The target is prephenate dehydrogenase from Parashewanella, possibly only one domain of it, and the binder is a 74-residue minibinder.
Target sequence: MSYQKVLEQIHQNLQLAYRKAIDLDSQLDGLKQEGKGKFSQIFNEDMGFVTKSNRFKPYVLELVEEFEELKQMPNLAESDITEIVARLGVVLQTQQAFKQQVK
Starting binder sequence: MSFFEIIFPGMSPEAIEIVLILFQIPFNLYDVIMKNSENPEERIRRLMELLRALPRLIRLVLEFSRRWRRRRRR

A model of the two together, with the target as the first chain:
Amino acid sequence: MSYQKVLEQIHQNLQLAYRKAIDLDSQLDGLKQEGKGKFSQIFNEDMGFVTKSNRFKPYVLELVEEFEELKQMPNLAESDITEIVARLGVVLQTQQAFKQQVK
Amino acid sequence: MSFFEIIFPGMSPEAIEIVLILFQIPFNLYDVIMKNSENPEERIRRLMELLRALPRLIRLVLEFSRRWRRRRRR
Repeated sequence: MSYQKVLEQIHQNLQLAYRKAIDLDSQLDGLKQEGKGKFSQIFNEDMGFVTKSNRFKPYVLELVEEFEELKQMPNLAESDITEIVARLGVVLQTQQAFKQQVK
Repeated sequence: MSFFEIIFPGMSPEAIEIVLILFQIPFNLYDVIMKNSENPEERIRRLMELLRALPRLIRLVLEFSRRWRRRRRR
């Protein structure tokens, strides 16, 4: 199992992204109730997600499902890993940028 | 002074952590390739595959750095 360390790193960062998504989605719900902020587009369509949502949690869950499929691949390649890492980076980057703007 | 502080001056600790995540995994994949390839031809093939994936990661980092610079200007 040569990728064990890398897969654990991805798993830990997905957990981090999920916790951030819950916190940010809660803030979004509060802003929506007060009629503040824009919720129409969190991620651009060019970011490789099938999901289109005004919340962060669905995007993180899409990556989690892909990660679980990746762990079951009999011929897991480095390119499969780097692809999910790039998409995870997009999520984390967007979460951080949104957090900075809401302050 | 870390390598990332030289490239991305003025970034918050949280932003630096994100950059470290994006590049720590490719460095660990390099280590796997060097230790677990069956022969030199397979090692080269796997290294080329990793190198082909890096431009997307680099683009993400550069866009992230540009976003922080724009925040500074405002």
All structures here are computed models, and whether a change strengthens, weakens or keeps binding was also judged by computation, not by experiment.

What happens if the starting design, the first template, takes three changes together: P26→F in the middle of helix 2, and F64→A and S65→H side by side on helix 3?

Prediction: binding improves in silico, and all three changes carry forward. P26 had no steady contact with the target, whereas F26 lies against the target's T82. F64 sat on the target's Q93; A64 now rests on V90, and H65 takes over at Q93. The whole pose also shifts, gaining and losing contacts elsewhere. The new aromatic contact at T82 probably helps, but its share can't be separated from the rest.

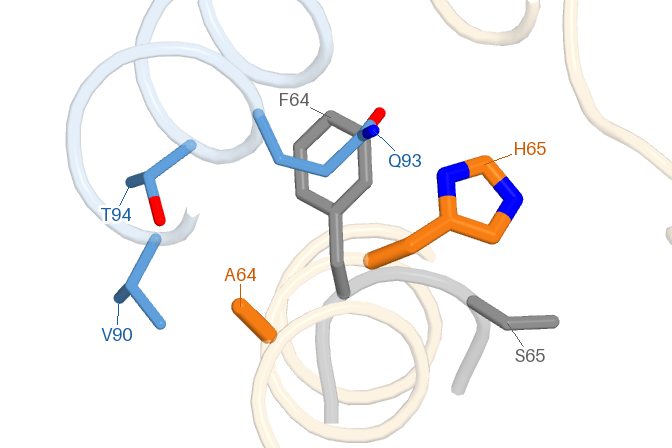
Binder changes F64→A and S65→H near the target's V90, Q93 and T94, with old side chains gray, new ones orange, target residues blue, and the old binder laid onto the new pose. Throughout, dashed lines are the polar contacts of just the one model drawn; the description keeps to bonds found in a majority of the models.

The template now has F26, A64 and H65. What if N28→A and L29→V trim neighboring side chains on helix 2, while L60→Y adds a ring on helix 3?

Prediction: computed binding drops sharply, so the template stays as it is. In the template, binder N28 packs against the target's K5 and hydrogen-bonds to Q9, L29 covers Y3, V6 and I81, and L60 lightly meets M47, A86 and V90. The model can't place the variant reliably, so its new contacts can't be read. One likely cost is that alanine has no polar side chain to replace N28's hydrogen bond.

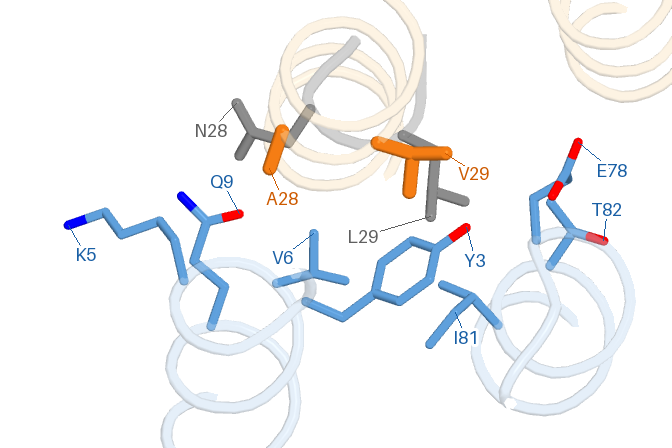
Binder changes N28→A and L29→V beside the target's Y3, K5, V6, Q9, E78, I81 and T82.

Could helix 2 take a larger, aromatic side chain and a charged one: N28→Y with V32→K?

Prediction: this pair is expected to hurt badly, and neither change is kept. N28 loses its place by the target's K5 and Q9, and V32 had been packed on the target's S2 and Y3. No trustworthy arrangement replaces those contacts. Lysine probably suits position 32 poorly, since it puts a charge where a small greasy side chain had been packing.

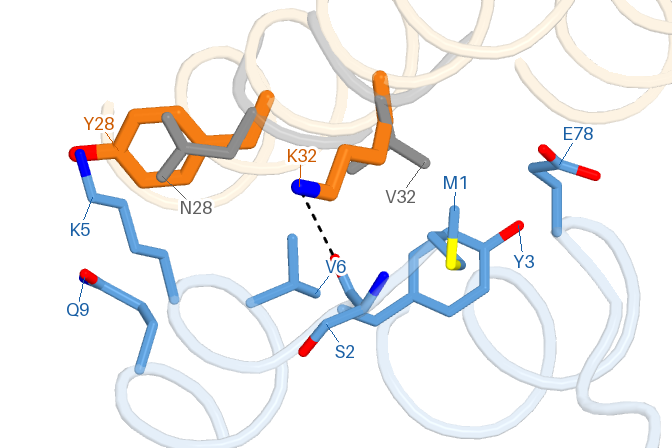
Binder changes N28→Y and V32→K near the target's M1, S2, Y3, K5, V6, Q9 and E78.

The next round combines M11→H in the loop before helix 2, F26→N on helix 2 and R56→Y on helix 3. Does polarity at 26 work as well as an aromatic ring?

Prediction: the trio underperforms the template by a wide margin. M11 only grazed the target's Q93, but F26 packed on T82 and R56 formed a salt bridge with the target's E83. The variant's pose is too uncertain to show what replaces them. Tyrosine lacks arginine's positive charge, so losing the pairing with E83 is a plausible part of the damage.

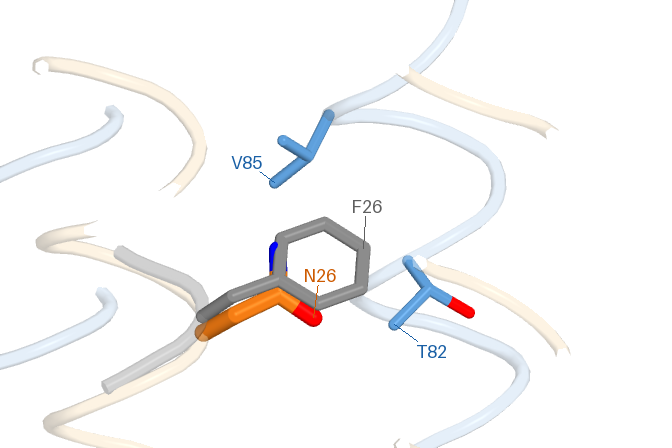
Binder change F26→N near the target's T82 and V85.

What if N28 keeps a similar size but gains a negative charge, N28→D, while R56→Y is made on helix 3?

Prediction: predicted affinity falls steeply, and the template is unchanged. N28 had been in contact with the target's K5 and Q9, and R56 had been paired with E83; neither arrangement can be traced in the variant. An acid near K5 might look attractive on charge alone, yet the pair fails. The loss of positive charge at 56 may again contribute, though the two effects are not separated.

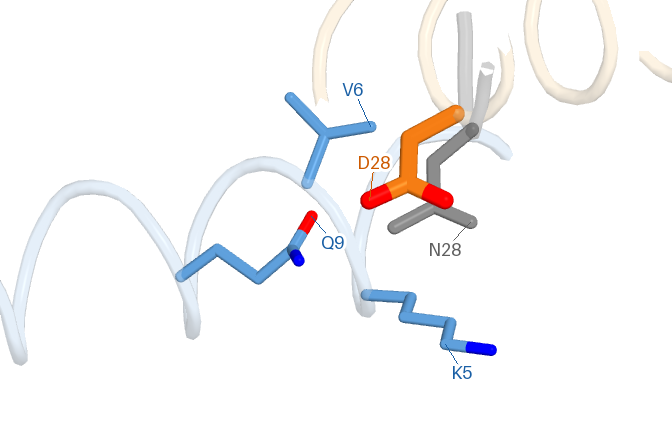
Binder change N28→D near the target's K5, V6 and Q9, with the variant laid onto the earlier design's pose.

Near the end of helix 3, how much do two arginines matter? This round makes R67→A and R72→K.

Prediction: computed binding stays about level, and the template is retained. R67 had only a faint contact with the target's N44, and R72 lay on Q101. Both contacts disappear in the variant, whose pose can still be read. The inference is that neither arginine contributes much in this context.

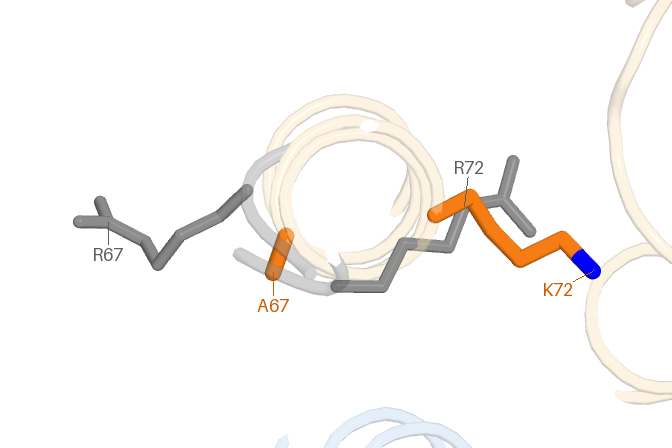
Binder changes R67→A and R72→K, with the old binder laid onto the new pose and no target residue close enough to be drawn.

And if the same two positions both become small and polar, R67→S and R72→S?

Prediction: again there is little to choose between variant and template, so neither change carries forward. This time the contacts look richer: S67 hydrogen-bonds to the target's N44, S72 to Q101, and the binder's W68 and R71 pick up new partners. Extra hydrogen bonds therefore don't guarantee a better prediction; perhaps they merely replace bonds to water.

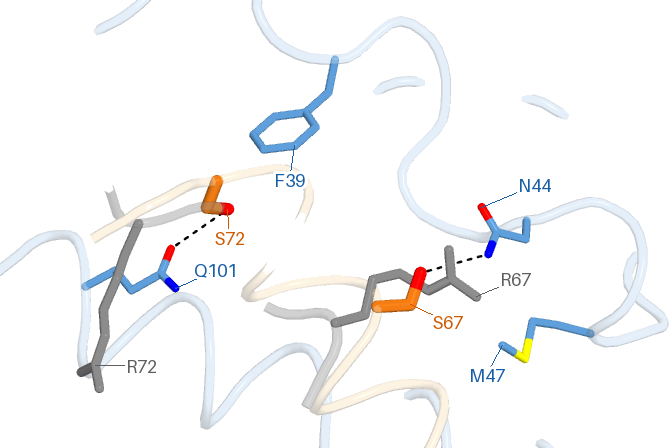
Binder changes R67→S and R72→S near the target's F39, N44, M47 and Q101.

What about I21→T and F26→N on helix 2, together with R56→H on helix 3?

Prediction: the combination is expected to hurt a great deal. I21 made only a light contact with the target's N13, while F26 packed on T82 and R56 paired with E83. The variant offers no dependable view of the new side chains. Asparagine is polar and has no ring, so it probably can't replace F26's packing, but the change at 56 could matter as much.

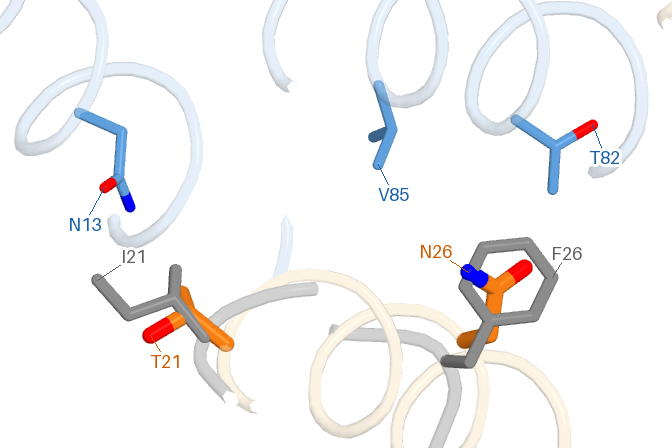
Binder changes I21→T and F26→N near the target's N13, T82 and V85.

Can helix 2 fit a long, charged side chain at A15→R, while helix 3 takes L50→I and L60→F?

Prediction: the variant falls far behind in silico, and the template stands. A15 had used its backbone to hydrogen-bond to the target's Q93; L50 touched T82 lightly, and L60 sat near M47, A86 and V90. None of these can be followed into the variant with confidence. Arginine is much larger than alanine, so crowding at 15 is a reasonable suspicion, not an isolated cause.

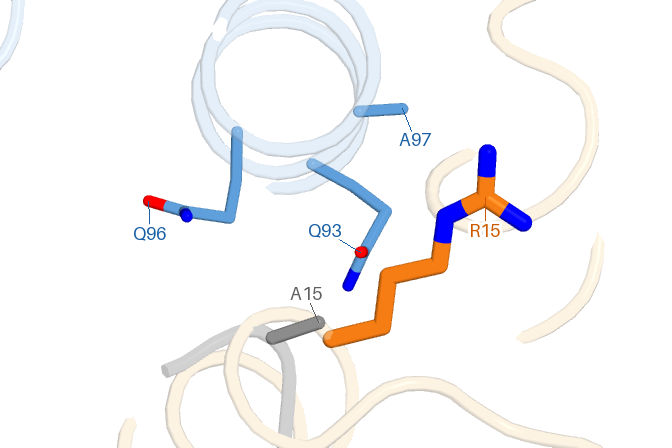
Binder change A15→R near the target's Q93, Q96 and A97, with the variant laid onto the earlier design's pose.

Now consider a greasy residue turned acidic, L57→D, alongside R67→Q, both on helix 3. Would that weaken the interface?

Prediction: predicted affinity rises, and both changes join the template. D57 keeps contact with the target's A86 but gives up V85. Q67 hydrogen-bonds to N44, H65 gains a hydrogen bond to Q93, and R71 reaches the backbone of Q41. Against that, I18 loses Q96 and L22 loses G89. The contacts don't show which change deserves the credit: a hydrogen bond to N44 also appeared with S67, without a gain.

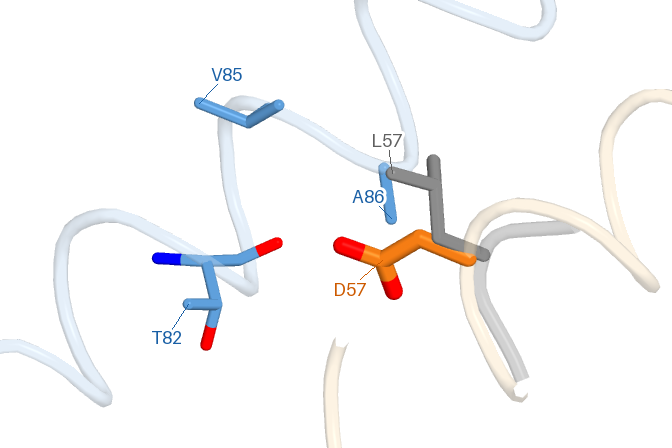
Binder change L57→D near the target's T82, V85 and A86.

With D57 and Q67 in place, what do L50→F, V61→M and H65→Q do along helix 3?

Prediction: computed binding goes down heavily. L50 had only a slight contact with the target's T82, but V61 packed on G89 and Q93, and H65 both packed on and hydrogen-bonded to Q93. The model loses a reliable pose, leaving the replacements' contacts unknown. Glutamine is polar but lacks histidine's aromatic ring, which may be one reason among several.

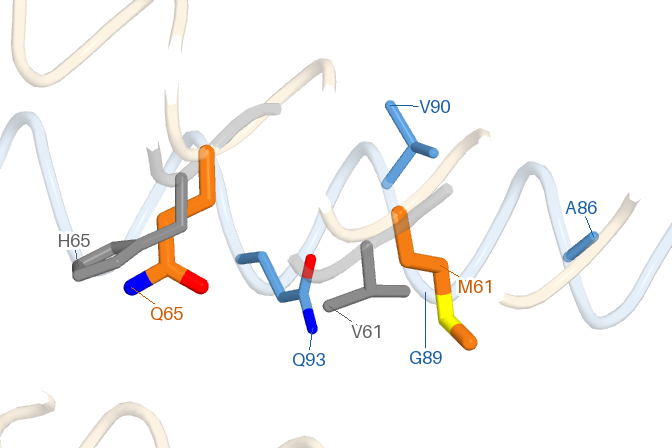
Binder changes V61→M and H65→Q near the target's A86, G89, V90 and Q93.

Does the template need its greasy I18, or its new acid at 57? This round makes I18→S and I21→L on helix 2, and D57→G on helix 3.

Prediction: the result is roughly a tie, and the template keeps I18, I21 and D57. I18 had packed on the target's G89, L92 and Q93; S18 still meets G89, and its side chain hydrogen-bonds to the backbone of G89 and Q93. L21 packs on N13, while G57 only brushes A86. The new polar contacts at 18 may offset the lost greasy packing.

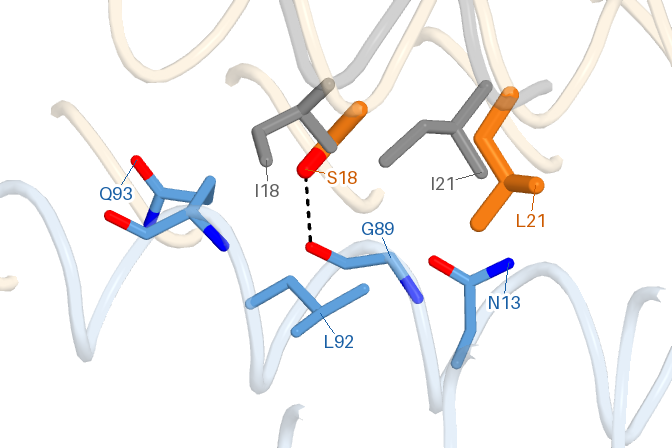
Binder changes I18→S and I21→L near the target's N13, G89, L92 and Q93.

What if V32→Q goes in on helix 2, with R46→Y and R72→H on helix 3?

Prediction: this trio does much worse than the template. V32 had packed on the target's S2 and Y3, R46 had formed a salt bridge with E78, and R72 had rested on Q101. No new set of contacts can be assigned securely. Tyrosine can't supply arginine's positive charge opposite E78, a likely but unisolated cost.

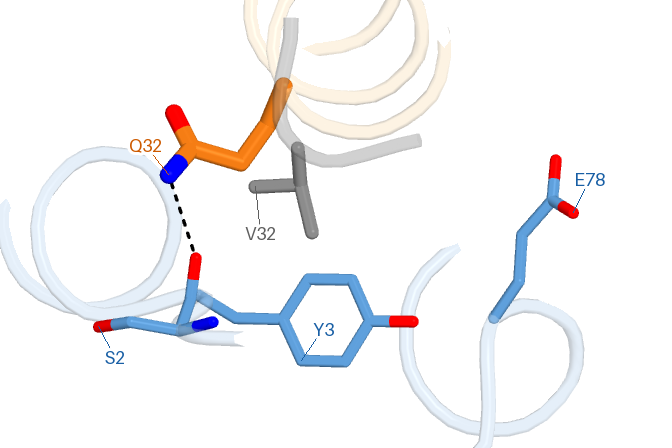
Binder change V32→Q near the target's S2, Y3 and E78.

Is a positive charge alone enough at 71? R71→K keeps one, and comes with I21→A on helix 2 and R56→Y on helix 3.

Prediction: a large fall in predicted affinity, with nothing carried forward. R71's side chain had hydrogen-bonded to the backbone of the target's Q41 and I42, R56 had paired with E83, and I21 had lightly touched N13 and L92. The variant's placement is unclear, so K71 can't be judged by itself. The lost charge at 56 is again a plausible contributor.

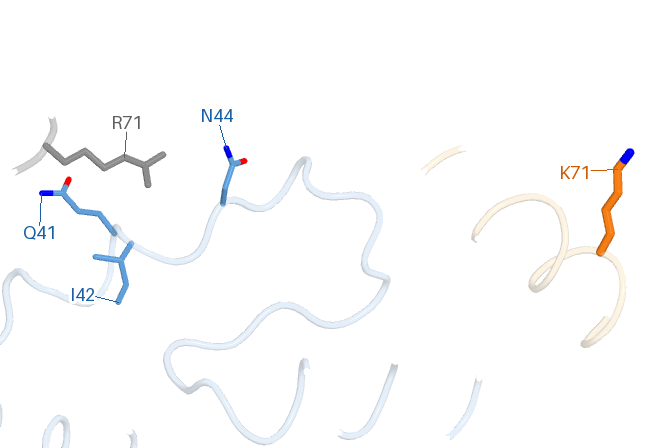
Binder change R71→K near the target's Q41, I42 and N44, with the variant laid onto the earlier design's pose.

What follows from E14→A and A15→V at the start of helix 2, plus R72→T near the end of helix 3?

Prediction: the variant outperforms the template in silico, and all three changes are adopted. A14 still packs on the target's Q96 but no longer on Q100; V15 keeps the same faint touch on Q93 that A15 had; T72 stays on Q101. The binder's W68 loses its contact with Q101. On balance contacts are lost, so they don't explain the gain.

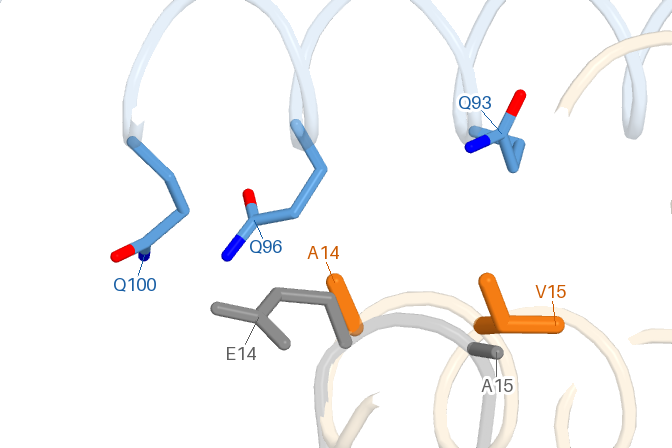
Binder changes E14→A and A15→V near the target's Q93, Q96 and Q100.

The template now also has A14, V15 and T72. How does helix 2 respond to Q24→K and I33→V?

Prediction: the pair is expected to hurt severely. Q24 had just touched the target's Q9, and I33 had packed on E78. What the new side chains do is left unresolved by the model. Valine is smaller than isoleucine and may cover less of E78, though the added charge at 24 could also be to blame.

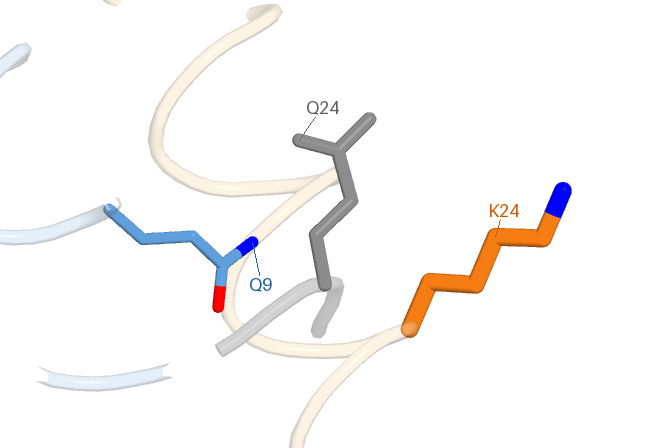
Binder change Q24→K near the target's Q9, with the variant laid onto the earlier design's pose.

Suppose V15→A undoes an adopted change, Q24→E adds an acid on helix 2, and A64→I adds bulk on helix 3. Does more greasy surface help?

Prediction: computed binding falls far below the template's, even though the pose remains readable. A15 and E24 keep the light touches on the target's Q93 and Q9, and I64 packs on M47 as well as V90. Elsewhere, however, R56 loses a hydrogen bond to T82, E63 loses M47, and Q67 loses a hydrogen bond to D46. The bulk of I64 may disturb its surroundings, but the round doesn't isolate it.

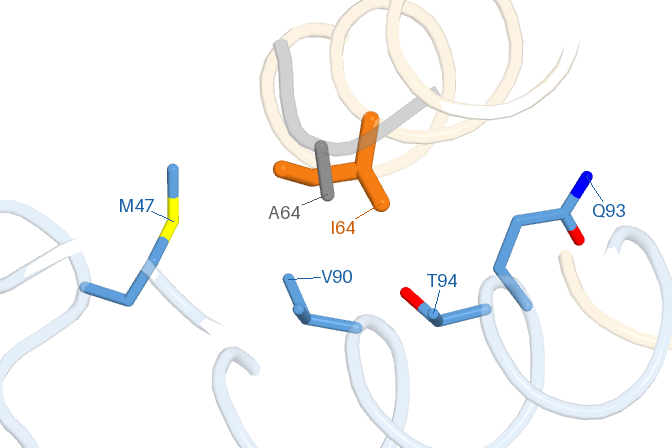
Binder change A64→I near the target's M47, V90, Q93 and T94.

Could position 26 be greasy without being aromatic? F26→I tests that on helix 2, alongside E17→A and, on helix 3, Q67→K.

Prediction: the variant is much weaker in silico, and the template survives intact. F26 had packed on the target's T82, E17 had barely met Q96, and Q67 had packed on N44 and hydrogen-bonded to N44 and D46. Their replacements can't be placed with certainty. Isoleucine has no aromatic ring, so it may not fill phenylalanine's role, but the other two changes cloud the verdict.

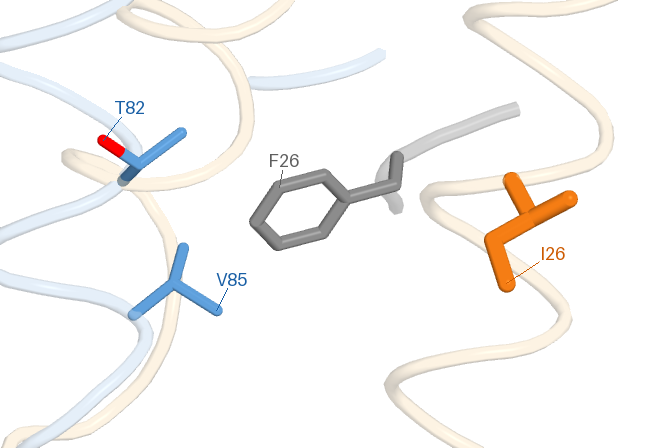
Binder change F26→I near the target's T82 and V85, with the variant laid onto the earlier design's pose.

The best design overall is therefore the template with F26, A64, H65, D57, Q67, A14, V15 and T72, predicted to be far better than the start.
Final binder sequence: MSFFEIIFPGMSPAVIEIVLILFQIFFNLYDVIMKNSENPEERIRRLMELLRALPRDIRLVLEAHRQWRRRTRR

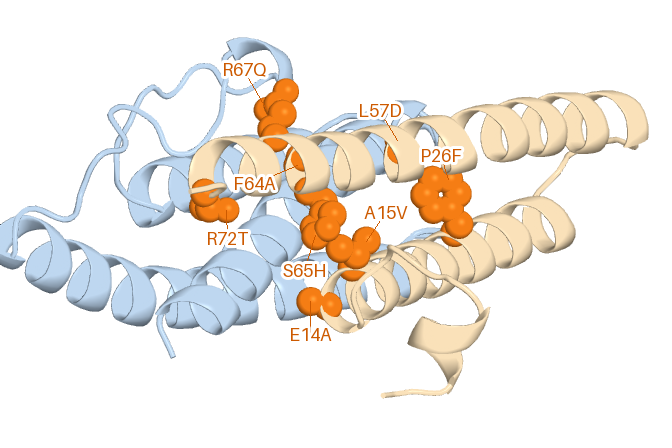
The whole final complex, with the target pale blue, the binder pale orange, and the side chains that differ from the start shown as orange spheres.

What does this target want from a binder? On helix 2, the predictions favor greasy side chains at 25, 29, 32 and 33, reaching across the target's Y3, V6, Q9, E78, I81 and V85. F26 belongs against T82: asparagine and isoleucine there both appeared in much weaker variants. N28 serves K5 and Q9, and alanine, tyrosine and aspartate all came with large losses. Position 18 is more forgiving, since serine appeared in a tie.

On helix 3, arginine is favored at 46, facing E78, and at 56, which meets E83 or T82 depending on the model. A small alanine at 64, histidine at 65 beside Q93, and glutamine at 67 near N44 and D46 all belong to the best design. W68 offers a broad aromatic surface to F39, T94, A97 and F98, and R71 reaches the backbone of Q41 and I42. Position 72 tolerates several side chains.

The predictions advise against removing the charge at 46 or 56, putting polar or charged groups at 32, placing a charge at 24, or adding bulk at 64. Nearly all these warnings come from combined changes, so each is a strong suspicion, not a settled rule. Counting contacts is not enough either: some variants gained them without improving, and one improved while losing them.